User: How does this 91-residue minibinder sit on its target, bacterial stage V sporulation protein S?

Starting design: SEADITNALKQLLRTALRIAEGMTEAQAINAFKSMLGDVLSAAEEVDDEDQTPGEKAADIALAKRLIKKELKKFMKELRRRMREEPGLFLQ

Target: MEVLKVSAQSNPKAVAGALTAVFRQHGKAEVQAVGAGAVNQAVKAIAIARGFIAPNGIDLVMIPAFAEINIDGEERTAIKFIVEPR

Advisor: Every structure and outcome discussed here is computed, not measured. The binder lays two helices against the target. Helix 1 runs from the target's Ser10 and Ala14 past Leu4, Lys5 and Glu2 to His26. Helix 2 covers a helical face that includes Gly17, Ala21 and Arg24, and the loop after it reaches the target's Lys13 and Ile48.

User: What does A8T/D59E do? Binder Ala8, in helix 1, rests on target Ala14, while Asp59, in helix 3, has no lasting contact.

Advisor: The pair is predicted to be strongly advantageous and becomes the working design. Thr8 stays on Ala14, and Glu59 forms a hydrogen bond with target Asn11 and a salt bridge with Lys13. Glutamate's extra carbon probably brings its charge within reach, though either mutation could contribute.

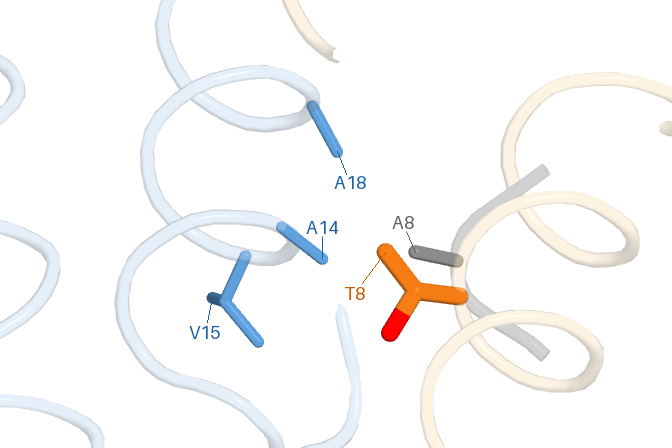
A8T beside target Ala14, Val15 and Ala18, with the old side chain gray, the new one orange and target residues blue. These views use one predicted model apiece and draw its polar contacts as dashes; the text goes by what most predictions agree on, which may be fewer bonds.

User: And I19Q/V39Q? Binder Ile19, in helix 1, touches target Gln25 and His26, and Val39, in helix 2, covers Ala14 and Gly17.

Advisor: This candidate is predicted to be damaging. Gln19 hydrogen-bonds to His26 but leaves Gln25, while Gln39 stays on Gly17 and bonds to the Ala14 backbone. The new bonds may not repay the cost of taking two amides out of water.

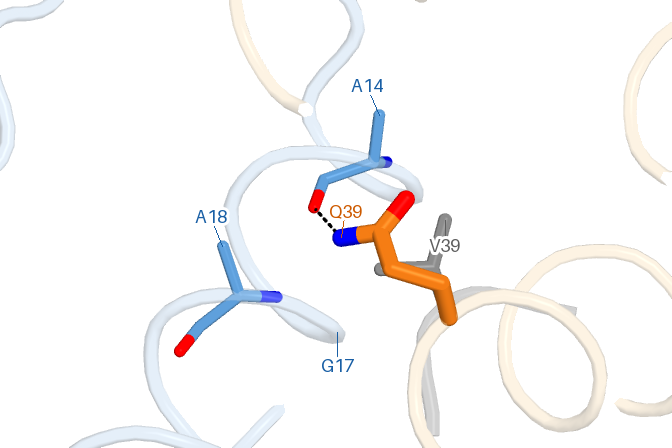
V39Q with target Ala14, Gly17 and Ala18.

User: What about A43I/V46Y? Binder Ala43, in helix 2, grazes target Lys13. Val46, in the loop, contacts Lys13, Ile48 and Phe52, and its backbone hydrogen-bonds to Lys13.

Advisor: Together they are predicted to be highly beneficial, so both are carried forward. Ile43 lies against Lys13 and Ala14, plausibly filling space that alanine leaves empty. Tyr46 still touches Lys13 and Ile48, but without the backbone bond or the Phe52 contact.

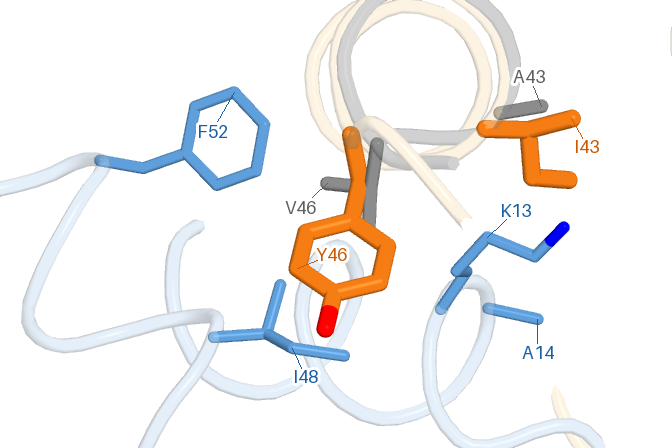
V46Y and A43I among target Lys13, Ala14, Ile48 and Phe52.

User: In helix 1, Ile5 touches target Asn11 and Arg18 forms a salt bridge with Glu2. How does I5L/R18V fare?

Advisor: It is predicted to be deleterious. Leu5 only brushes target Ala14, and Val18 hardly reaches Glu2. Losing the charge pair and the Asn11 contact likely loosens this helix at both ends.

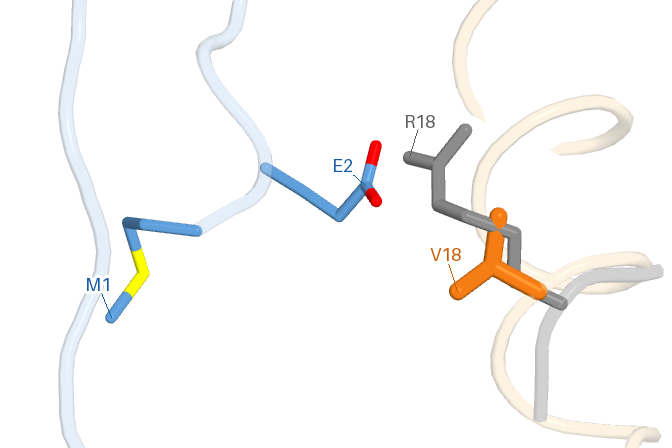
R18V near target Met1 and Glu2.

User: What happens with D38E/Q51V? Binder Asp38, in helix 2, meets target Thr20 and Ala21 and pairs with Arg24. Gln51, in the loop, hydrogen-bonds to Lys13.

Advisor: These mutations are predicted to be damaging. Glu38 retains the salt bridge but trades Thr20 for Gly17, and Val51 makes no consistent contact. The missing hydrogen bond or a poorer fit of the longer acid could be responsible.

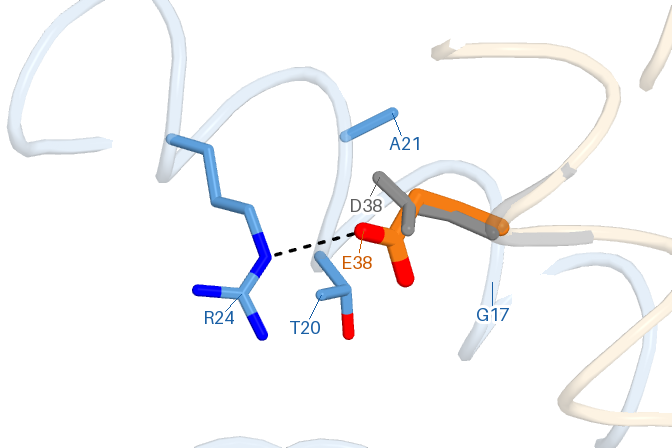
D38E with target Gly17, Thr20, Ala21 and Arg24.

User: And M35Y/I43W, both in helix 2? Met35 sits on target Ala21, and Ile43 on Lys13 and Ala14.

Advisor: The combination is predicted to be severely deleterious. The binder cannot be placed reliably, so there are no new contacts to read. Two large rings may be too much for a helix lying so close to the target.

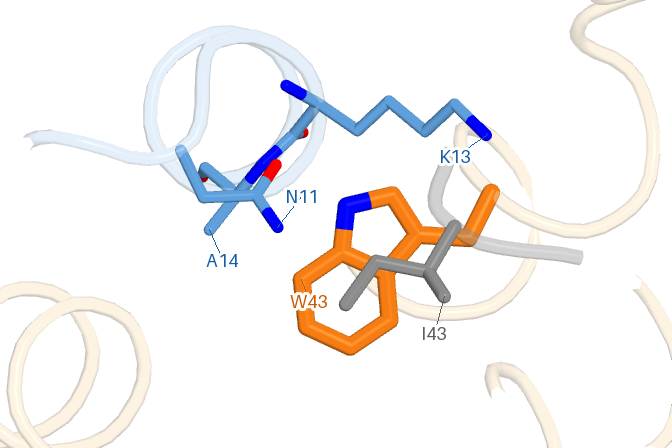
I43W beside target Asn11, Lys13 and Ala14.

User: How about R18E/A42L? Binder Arg18 pairs with target Glu2, and Ala42, in helix 2, touches Phe52.

Advisor: This is predicted to be very damaging. Glu18 scarcely touches target Met1 and Glu2, and binder Thr15 loses its hold on Glu2, which suggests repulsion between the acids. Leu42 adds target Ala16, Gly17 and Ile48, but more contact need not mean a better fit.

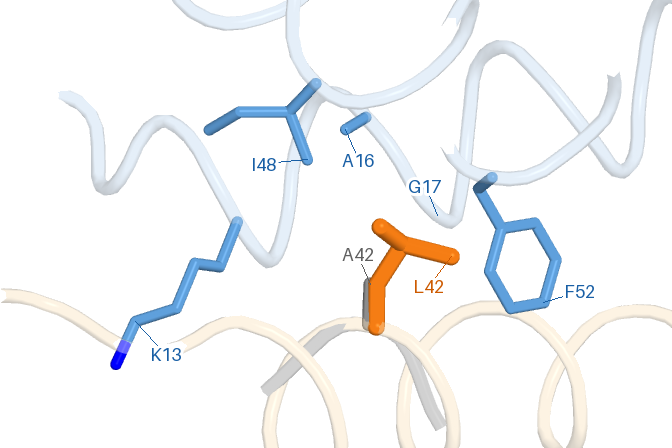
A42L among target Lys13, Ala16, Gly17, Ile48 and Phe52.

User: D38K/A42E changes the binder's partners for target Arg24 and Phe52, respectively. What follows?

Advisor: The candidate is predicted to be strongly deleterious. Lys38 puts a positive charge beside Arg24, and Glu42 lies against target Ala16, Gly17 and Phe52. Attraction probably turns into repulsion, while an acid lands in largely nonpolar surroundings.

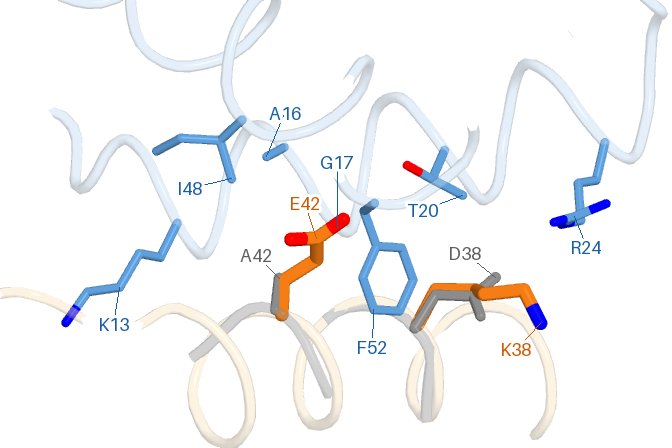
D38K and A42E with target residues including Ala16, Gly17, Arg24 and Phe52.

User: What of Q11F/I43W? Binder Gln11, in helix 1, lies along target Leu4 and Lys5 and hydrogen-bonds to the Lys5 backbone. Ile43 covers Lys13 and Ala14.

Advisor: The pair is predicted to be severely damaging, and no dependable binding arrangement emerges. Phenylalanine cannot supply glutamine's hydrogen bond to the strand, and tryptophan may again be too bulky.

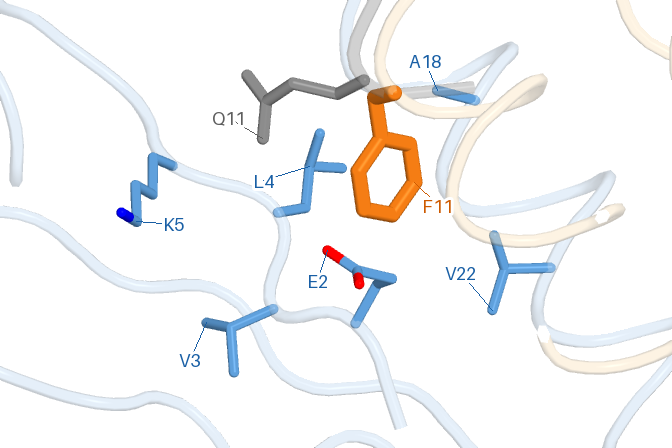
Q11F near target Glu2, Val3, Leu4, Lys5, Ala18 and Val22.

User: And D4A/Y46V? Binder Asp4, in helix 1, touches target Gln9, while Tyr46 rests on Lys13 and Ile48.

Advisor: This candidate is predicted to be beneficial and becomes the working design. Ala4 settles against target Ser10 and Asn11, with a backbone-to-backbone hydrogen bond to Asn11. Val46 recovers Phe52 and its backbone bond to Lys13. Smaller side chains may let the main chain approach at both sites, which hints that the earlier gain owes more to Ile43 than to Tyr46.

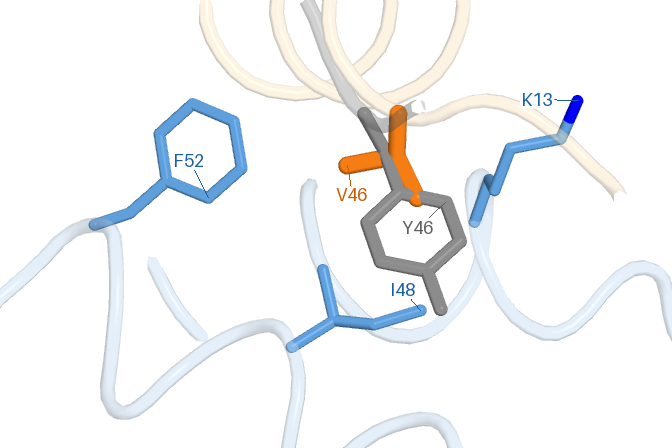
Y46V with target Lys13, Ile48 and Phe52.

User: With binder Ala4 on target Ser10 and Asn11, and Asp38 on Ala21 and paired with Arg24, what does A4L/D38S do?

Advisor: It is predicted to be highly deleterious. Leu4 shifts to target Gln9 and gives up the backbone bond, while Ser38 touches Gly17 and Ala21 without a salt bridge. Each helix appears to lose a polar anchor.

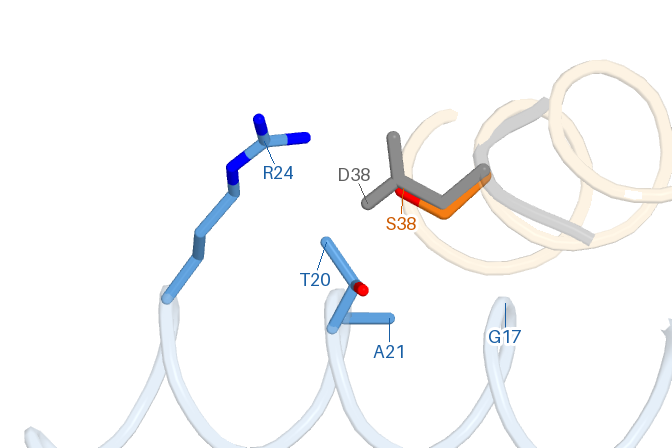
D38S beside target Gly17, Thr20, Ala21 and Arg24.

User: How does Q11L/I43M compare? Binder Gln11 bonds to the target's Lys5 backbone, and Ile43 contacts Lys13 and Ala14.

Advisor: Relative to the working design, it is predicted to be very damaging. Met43 keeps the same partners, but Leu11 touches target Leu4 with no hydrogen bond, and binder Ala4 and Ile5 both leave Asn11. Glutamine's bond may help hold helix 1 in position, although methionine could share the blame.

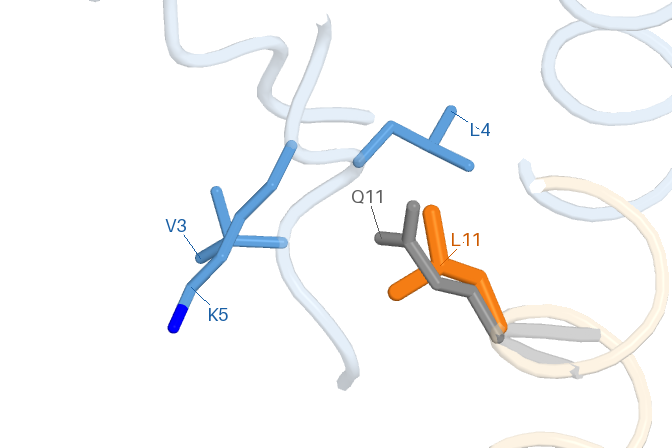
Q11L alongside target Val3, Leu4 and Lys5.

User: And S41R/I43F? In helix 2, Ser41 skims target Phe52, and Ile43 sits on Lys13 and Ala14.

Advisor: The pair is predicted to be neutral, leaving the working design unchanged. Phe43 keeps both partners and adds target Asn11, while Arg41 approaches the like-charged Arg24 and binder Ala4 loses its backbone bond. Gains and losses may cancel, and position 43 seems able to hold a single ring.

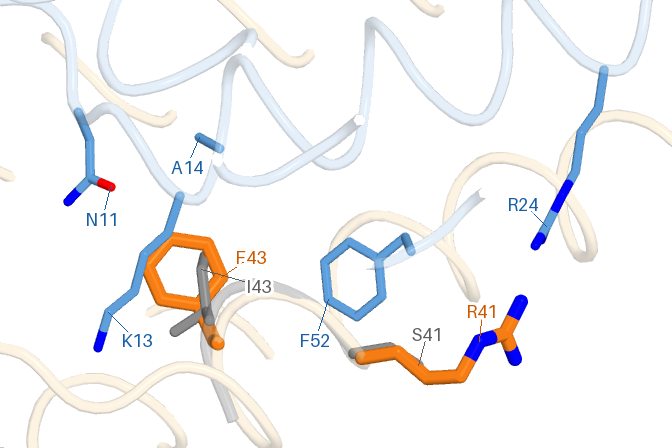
I43F and S41R with target Asn11, Lys13, Ala14, Arg24 and Phe52.

User: What about V39Q/D48W? Binder Val39 covers target Ala14, Gly17 and Ala18, and Asp48, in the loop, forms a salt bridge with Lys13.

Advisor: These mutations are predicted to be severely deleterious, and the binder's placement is uncertain. Tryptophan cannot form that salt bridge, and glutamine probably suits the flat, nonpolar patch less well than valine.

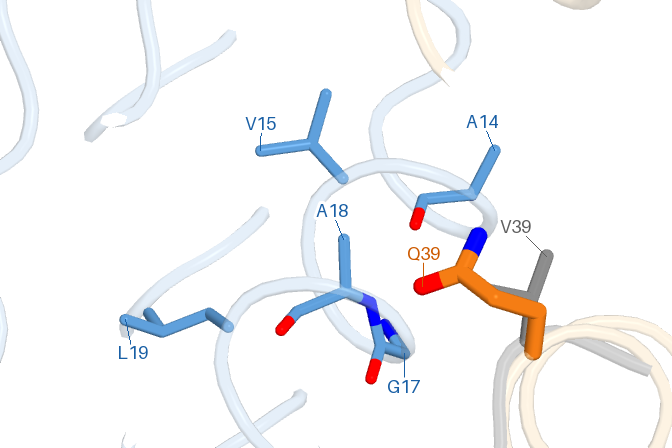
V39Q, laid onto the earlier design's pose, with target Ala14, Val15, Gly17, Ala18 and Leu19.

User: Binder Met35 touches target Ala21, and Ala42 touches Phe52. What comes of M35Y/A42Y?

Advisor: The candidate is predicted to be strongly damaging. Tyr35 stays on Ala21, while Tyr42 spreads over target Ala16, Gly17, Ile48, Ala49 and Phe52 and hydrogen-bonds to Thr20. However, binder Asp38 comes off Ala21 and Ile43 off Ala14, so the added bulk may wedge helix 2 away.

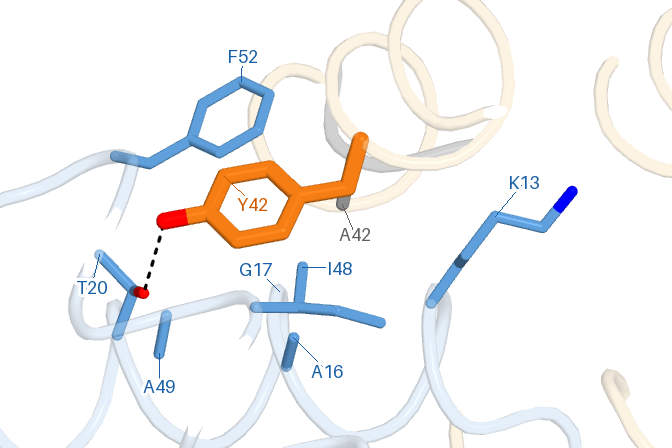
A42Y among target residues including Ala16, Gly17, Thr20, Ile48 and Phe52.

User: And L12Q/D38E? Binder Leu12, in helix 1, rests on target Ala18, and Asp38 touches Ala21 and pairs with Arg24.

Advisor: This is predicted to be deleterious. Both positions keep their partners and Glu38 adds target Gly17, so the contacts do not explain the result. Partly burying a polar glutamine is one possible cost.

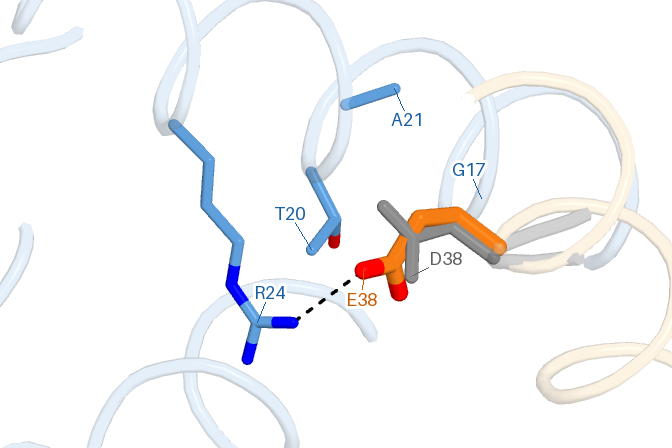
D38E near target Gly17, Thr20, Ala21 and Arg24.

User: Which design comes out best overall?

Advisor: The working design carrying D4A/A8T/A43I/D59E, with the original valine at position 46. It is predicted to be strongly advantageous over the start, and its interface is modelled with confidence.

Its sequence: SEAAITNTLKQLLRTALRIAEGMTEAQAINAFKSMLGDVLSAIEEVDDEDQTPGEKAAEIALAKRLIKKELKKFMKELRRRMREEPGLFLQ

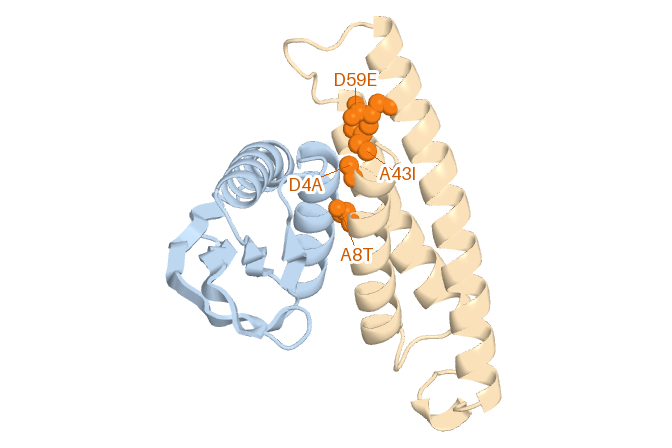
The whole final complex, with the target pale blue, the binder pale orange and side chains that differ from the start as orange spheres.

User: So what does this target want from a binder?

Advisor: The mutations come in pairs, so preferences at single positions are inferences. On helix 1, the predictions favor a small residue at 4 against the target's Ser10 and Asn11, with Ile5, Thr8 and Leu12 covering the stretch from Asn11 to Ala18. They also favor a hydrogen-bonding amide at 11 for the Lys5 backbone and a positive charge at 18 for Glu2.

On helix 2, they favor flexible methionine at 35, a short acid at 38 for target Arg24, compact nonpolar residues at 39 and 42, and a moderately large hydrophobe such as isoleucine at 43. Further along, the binder surrounds target Lys13 with the backbone of Val46 and acids at 48 and 59.

The predictions argue against removing or reversing the charges at 18 and 38, making 11 nonpolar, making 39 polar, enlarging 42, and placing tyrosine at 35 or tryptophan at 43. Overall, they favor a close fit to the target's alanine- and glycine-rich helix, with matched charges and backbone hydrogen bonds around its edges.